Scientist: The target is ethanolamine-phosphate cytidylyltransferase from Bacteroidota: MKVGIIFGEFDLLHLGHLVMLEEAKRYCDHLIVGLKTDTKERDRNSSHPAQTVVERFIKLEGCRYVDEIIPYESDEELMDMLQSLPIDIRFVEGMVSHFPGKDYCLKEGIEIQYTKRKHRFTSDRLRKVVTEKELTKEQLVKTIN

The starting minibinder is: GLEKYLKDNFRKYGVDEAGRKRLSEILKIYKGADSIEKHVLAKYDLQKLIRASARKVKIPEQKTLEILQVLRKDPLKRFEKLKRAN

Folding the sequences together gives this model.
Amino acid sequence: MKVGIIFGEFDLLHLGHLVMLEEAKRYCDHLIVGLKTDTKERDRNSSHPAQTVVERFIKLEGCRYVDEIIPYESDEELMDMLQSLPIDIRFVEGMVSHFPGKDYCLKEGIEIQYTKRKHRFTSDRLRKVVTEKELTKEQLVKTIN
Amino acid sequence: GLEKYLKDNFRKYGVDEAGRKRLSEILKIYKGADSIEKHVLAKYDLQKLIRASARKVKIPEQKTLEILQVLRKDPLKRFEKLKRAN
């Protein structure tokens, strides 16, 4: 059994997430999602997930490609998962050169596979689209009054 | 069921009294959860305890994953139970 893992927030679970998870599931028999649970406020302008960790968890429970969902809060807990679970392959979104646990994966022979980034659906983009639509509605209401 | 399975494994691999006590505490919360939120949060606490305990007492990685898989199956049964308050 080949065990794969992918870490992320999976906020506003969207087509881009599902394409990435489907791609990852092609290369393993058991796909673990490391679900980032809490983003402690690091500065007042940092992006927070639109959905609670519970909402994100439940939506991932409905995804056929996901075999296990394991929460983590920090890079230390991410390292704990890599060290305590029988991970054979780790999926990384895009072509990120630096990410937590990379050196450990290379040292221990955990394969690193980069998922394709050829989709326009991201949590940030979705938030921007919704915000723009709400601002336009609000502007229209003010013009009519 | 799940409670016996987790307790048996914690004892089998030599998790100390503090860890076994913590397991029992979280299992009470998990079993008594009356909302989806409480249920999911208790599951997160169980998973964290299982991983931390497995590292400390060196439970094999494959066994740790098996234990987590058993836990995952149990939450599905709880989420499927819907009862109208009358």

Colleague: However plausible, the structures and binding effects here are all computed, not measured.

Scientist: The first mutant is L65A, in the binder's helix 4. Is its predicted binding stronger or weaker?

Colleague: The starting design has no reliable placement on the target, so L65 has no assignable partners. The prediction is weaker binding. The mutant cannot be placed either, so contacts offer no explanation.

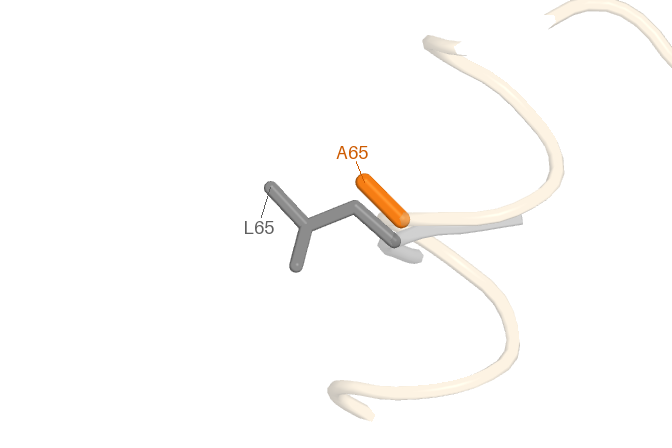
L65A, with the old binder laid onto the new pose, the old side chain gray and the new orange; target residues, blue in close-ups, are too distant to appear. Here and below, any dashes link polar atoms that lie close in one sampled model; the description keeps to bonds found in a majority of the models.

Scientist: In the model, does R51K, in the binder's helix 3, tighten or loosen the complex?

Colleague: It loosens it. Lysine keeps the positive charge, but with neither version docked convincingly, the cause is unclear.

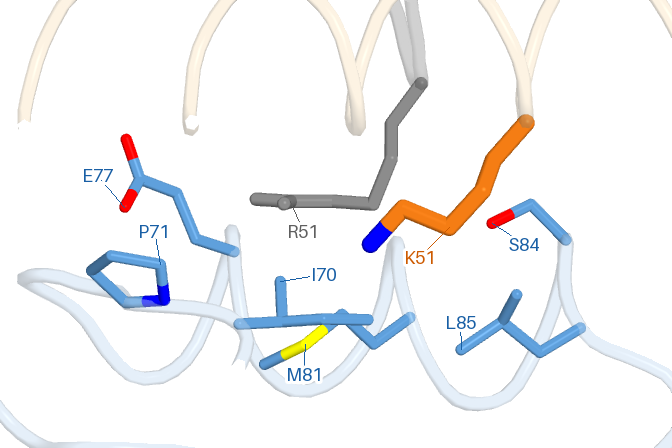
R51K, with target I70, P71, E77, M81, S84 and L85.

Scientist: Does Q47Y, one turn earlier, compromise predicted recognition of the target?

Colleague: Yes, recognition suffers. A bulky ring replaces an amide, but there is still no dependable pose to interpret.

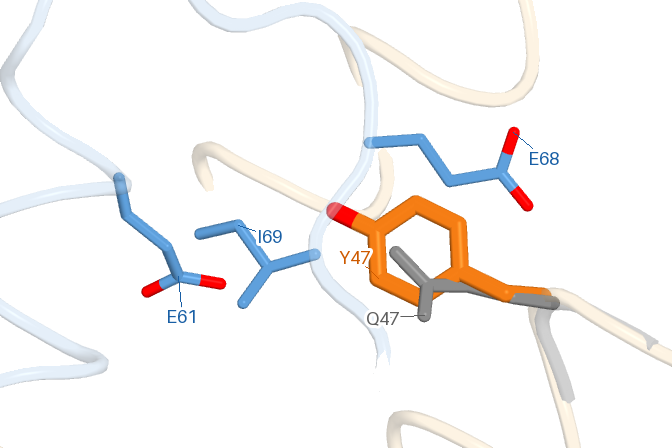
Q47Y, with the old binder laid onto the new pose, beside target E61, E68 and I69.

Scientist: Does E61Y, in the binder's helix 4, leave predicted binding unchanged?

Colleague: Yes, essentially. This mutant does settle into a pose, with the tyrosine against target M1 and P86 and hydrogen-bonded to target E68. Those contacts bring no clear advantage, so the start remains the running best.

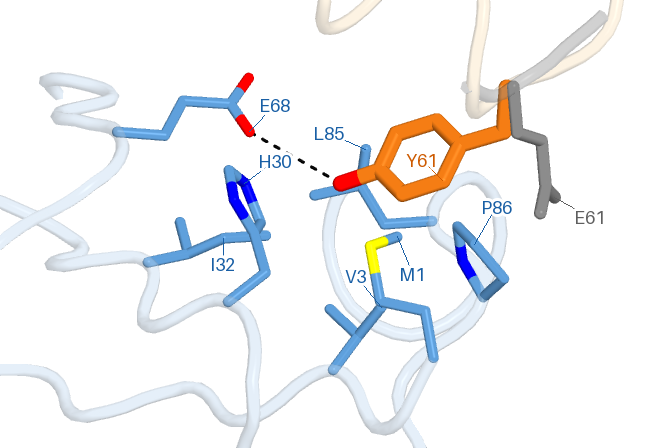
Binder E61Y, with the old binder laid onto the new pose, among target residues including M1, E68 and P86.

Scientist: True or false: Y44F, in the binder's helix 3, changes predicted binding very little.

Colleague: False; it improves greatly, and this mutant becomes the running best. The binder now has a defined pose, with F44 nestled against target V53, F57 and P71. Only a hydroxyl has been removed, which suggests that this nonpolar patch welcomes the ring but penalizes burying a polar group.

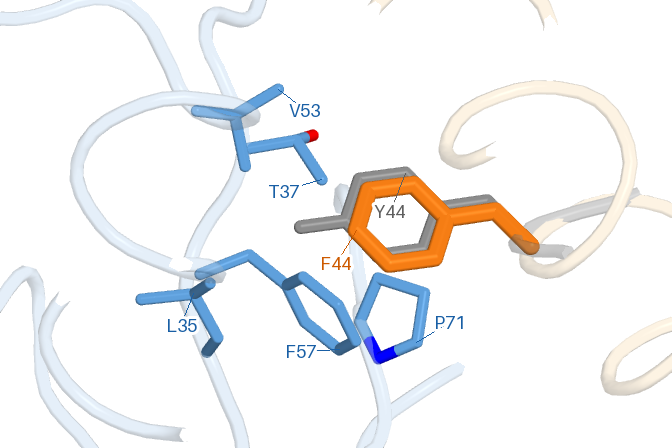
Y44F, with target L35, T37, V53, F57 and P71.

Scientist: With F44 carried forward, binder L68 in helix 4 just grazes target E68, I70 and L85. Would the binder be expected to bind better or worse after L68N?

Colleague: Far worse, and the pose becomes uncertain again. Such light contacts hardly explain so large a loss. Leucine may support the binder's own fold, whereas asparagine is polar and a poorer helix former.

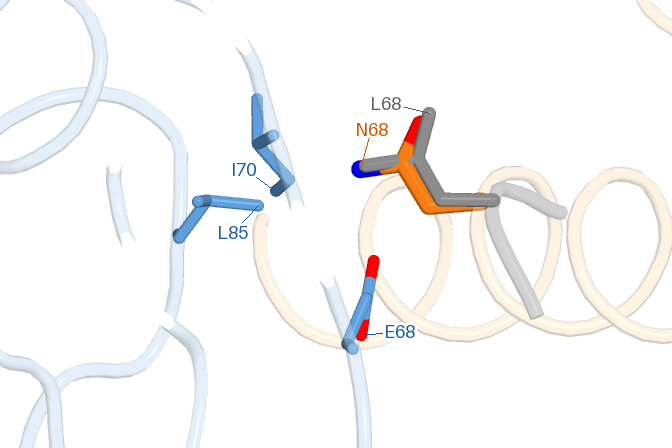
L68N, with target E68, I70 and L85.

Scientist: Binder R55, in helix 3, rests against target D80 and S84 and forms a salt bridge with that aspartate. Is R55M predicted to be stronger or weaker?

Colleague: Neither; about equal. Methionine keeps only the contact with target S84. The salt bridge apparently adds little, as is common for charge pairs near water. R55 stays.

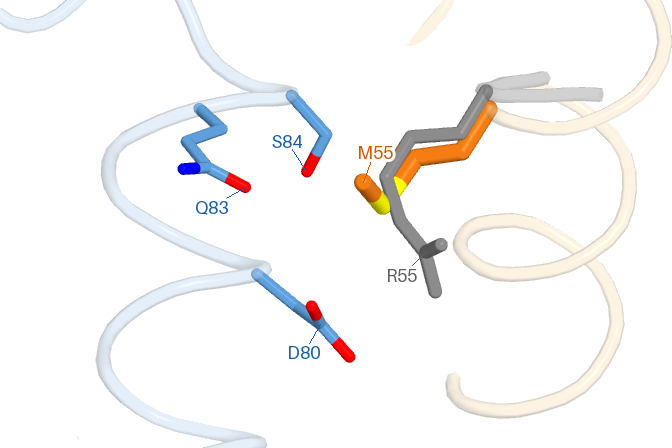
R55M, with target D80, Q83 and S84.

Scientist: In the running best, binder Q47 hydrogen-bonds to the backbone of target I69, in a strand. Does Q47R tighten or loosen the modelled complex?

Colleague: It loosens it severely, leaving no trustworthy pose. Tyrosine also loses here, in the starting design, so the site probably suits glutamine's compact amide better than a larger side chain.

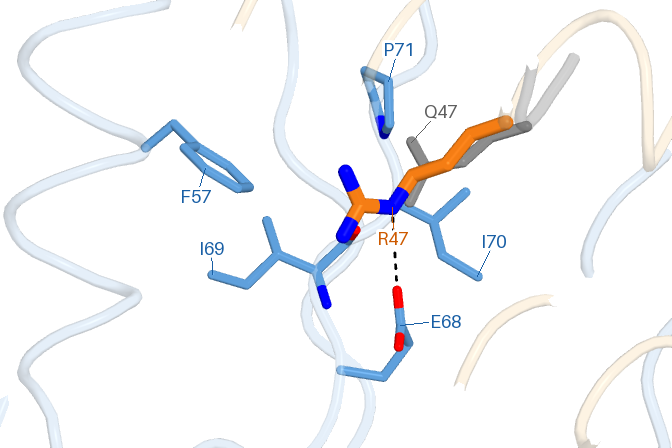
Q47R, with target F57, E68, I69, I70 and P71.

Scientist: Binder R72, in helix 4, forms a salt bridge with target E61, hydrogen-bonds to the backbone of target V66 and D67, and lies against target D67 and E68. Does R72L compromise predicted recognition?

Colleague: No, it is about the same. Leucine gives up the polar bonds and touches target F57 and E68, so nonpolar contact may offset the loss. The arginine is kept.

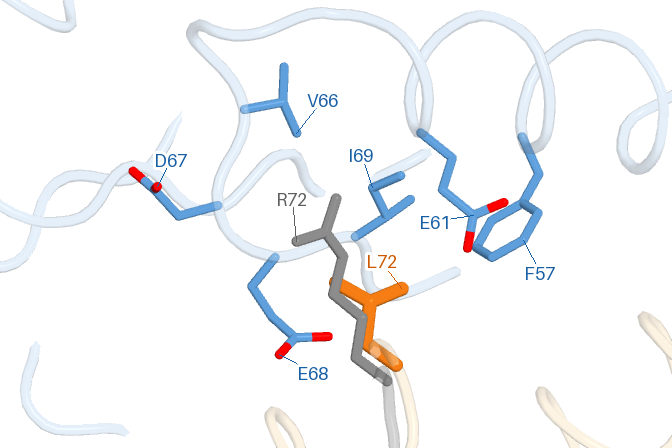
R72L, with target F57, E61, V66, D67, E68 and I69.

Scientist: Binder L41, in helix 3, leans on target V54. Does L41M leave computed binding unchanged?

Colleague: Yes, near enough, so L41 stays. Methionine meets the same valine, and either hydrophobic side chain seems able to cover it.

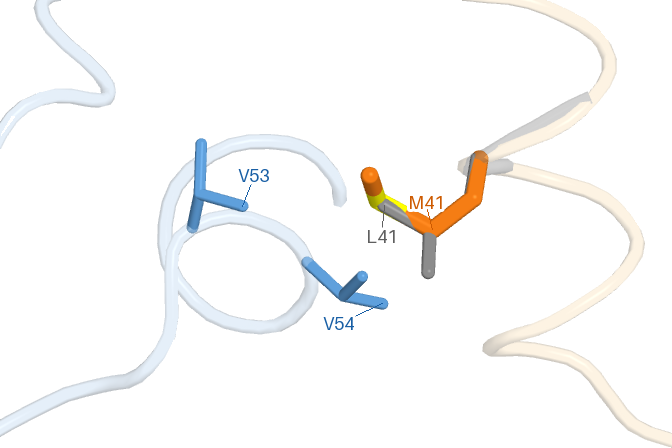
L41M, with target V53 and V54.

Scientist: Binder L82, late in helix 4, has no persistent partner on the target. True or false: L82I changes predicted binding very little.

Colleague: True. Isoleucine finds no lasting partner either, and a conservative substitution outside the interface presumably disturbs little. It is not carried forward.

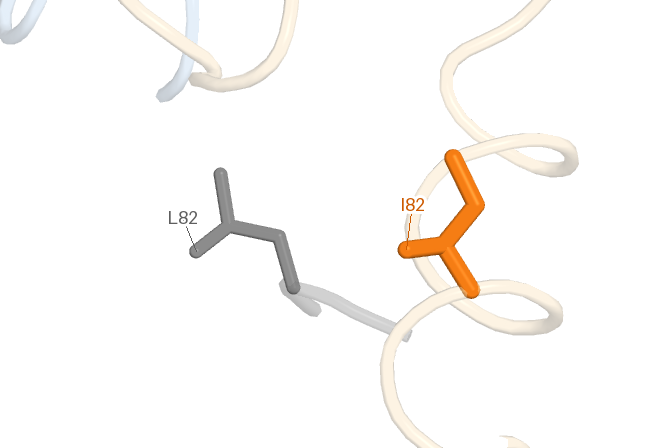
L82I, with the old binder laid onto the new pose and no target residue near enough to draw.

Scientist: Back to binder R72, with its salt bridge and backbone hydrogen bonds. Should we expect better or worse binding after R72K?

Colleague: Neither, it should be similar. Lysine stays against target D67 and E68 without those bonds. Since leucine also manages without them, the network looks dispensable, though the running best retains R72.

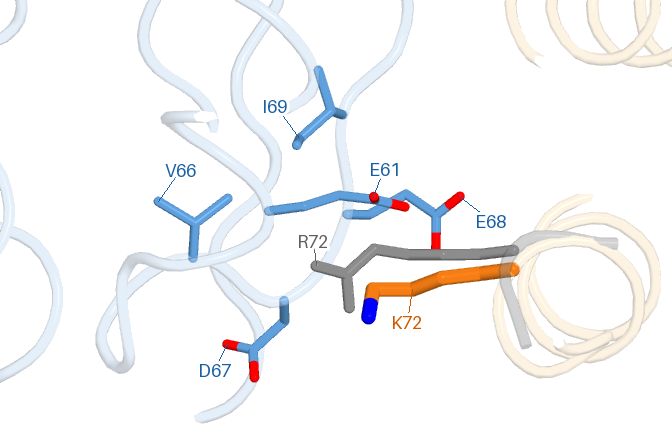
R72K, with target E61, V66, D67, E68 and I69.

Scientist: Binder R51 lies across target I70 and M81. Pick the word for the R51V mutant's predicted binding: stronger or weaker?

Colleague: Stronger, by a wide margin, making it the running best. Valine sits against target D80 and M81. Binder Q47 and K48 gain contact with target P71, and K48 also with target E77. Meanwhile binder I36, R55 and L65 lose contact with target I58, S84 and V3, respectively. A short, nonpolar side chain probably lets helix 3 seat more snugly than a long, charged arginine or lysine does.

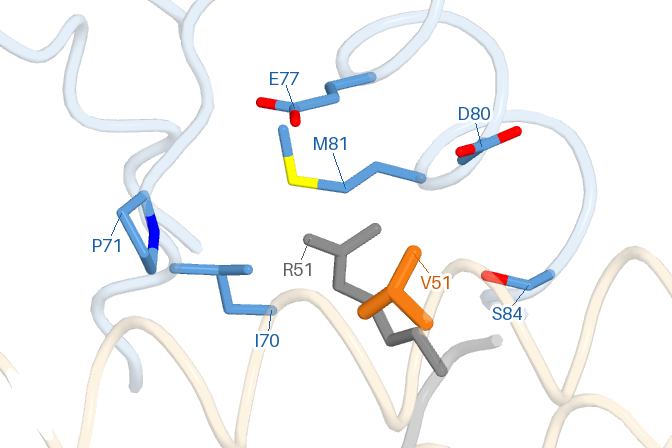
R51V, with target I70, P71, E77, D80, M81 and S84.

Scientist: Take that valine, beside target D80 and M81. Does V51H tighten or loosen the modelled complex?

Colleague: It loosens it greatly, so V51 stays. Yet histidine touches target I70, D80, M81 and L85 and hydrogen-bonds to target S84, while binder T64 and L65 pick up target S84 and L85, respectively. The added contacts do not explain the loss. Perhaps fitting a larger, polar ring here costs more than they repay.

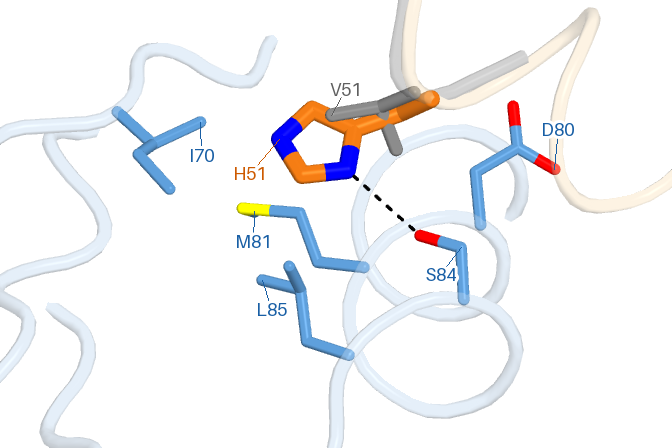
V51H, with target I70, D80, M81, S84 and L85.

Scientist: Binder P75, in helix 4, makes no consistent contact with the target. Does P75F compromise predicted recognition?

Colleague: No, recognition improves, and F75 joins F44 and V51 in the running best. The new ring meets target F57, as binder F79 now does too. Binder K43 gains a hydrogen bond to the backbone of target I69, and binder Q47 gains one to target E68. Binder L65 loses its packing against target H30, and binder R72 against target E68. The benefit may come from covering target F57 more fully, from removing a helix-bending proline, or both.

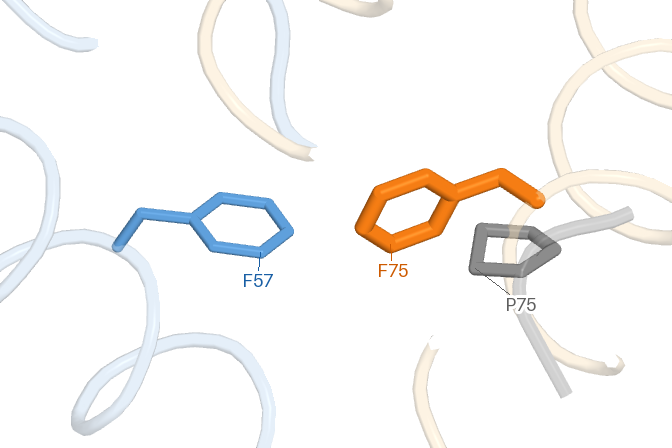
P75F, with target F57.

Scientist: Binder I36, in helix 3, touches target I58. Does I36Y leave predicted binding unchanged?

Colleague: Yes, roughly. Tyrosine reaches target V54 as well as I58, but binder K43 loses its hydrogen bond to the target backbone. Gain and loss may cancel, and I36 is kept.

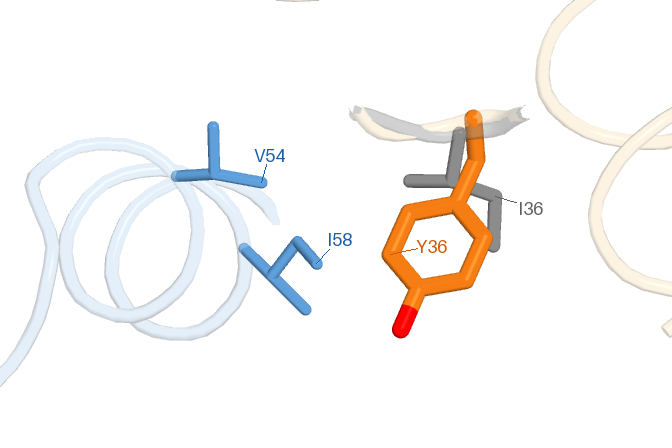
I36Y, with target V54 and I58.

Scientist: Binder F79, in helix 4, covers target F57 and I58. True or false: compared with the running best, F79R changes modelled binding very little.

Colleague: True, so F79 stays. Arginine trades that packing for a salt bridge with target E61, while binder R72 loses its own bridge to that glutamate and binder K43 loses its bond to target I69. The new charge pair seems merely to replace an existing one.

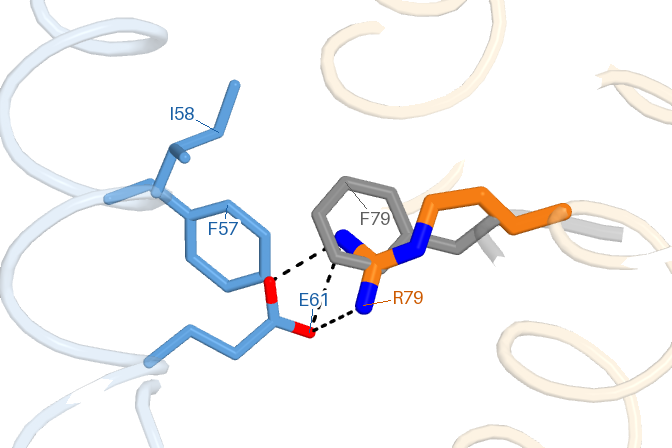
F79R, with target F57, I58 and E61.

Scientist: Starting from the same phenylalanine, would predicted binding be better or worse after F79L?

Colleague: Neither, it should be similar. Leucine keeps no regular contact with the target, so both substitutions suggest that this ring contributes little.

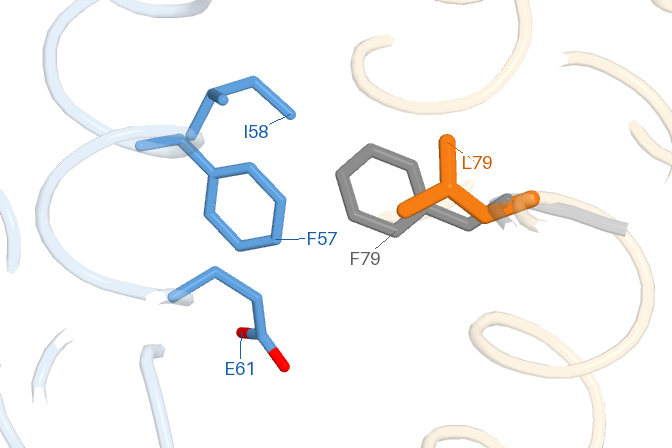
F79L, with target F57, I58 and E61.

Scientist: Which design comes out best overall?

Colleague: The one carrying Y44F, R51V and P75F. It has a confidently modelled interface and is predicted to bind far better than the start: GLEKYLKDNFRKYGVDEAGRKRLSEILKIYKGADSIEKHVLAKFDLQKLIVASARKVKIPEQKTLEILQVLRKDFLKRFEKLKRAN

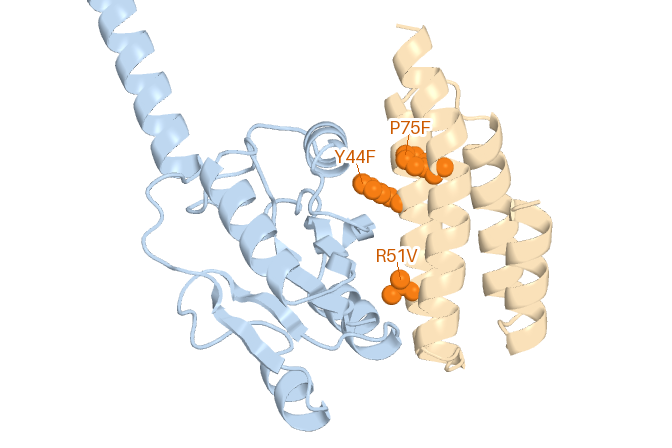
The whole final complex, with the target pale blue, the binder pale orange and the side chains that differ from the start as orange spheres.

Scientist: What does this target want from a binder?

Colleague: The predictions favor well-fitted nonpolar side chains on binder helices 3 and 4. Position 44 prefers phenylalanine to tyrosine against target V53, F57 and P71. Position 51 does best with a small hydrophobic residue, valine, beside target D80 and M81, and phenylalanine at 75 adds a smaller gain at target F57. They also favor keeping binder Q47, whose amide bonds to the target strand at E68 and I69, and binder L68, despite its slight contact.

The binder substitutions to avoid are lysine or histidine at 51, tyrosine or arginine at 47, asparagine at 68 and, judging from the starting design alone, alanine at 65. Binder positions 36, 41, 55, 61, 72, 79 and 82 tolerate the alternatives tried. In these models, the salt bridges from binder 55 and 72 are expendable, while the fit at 44, 47 and 51 matters greatly.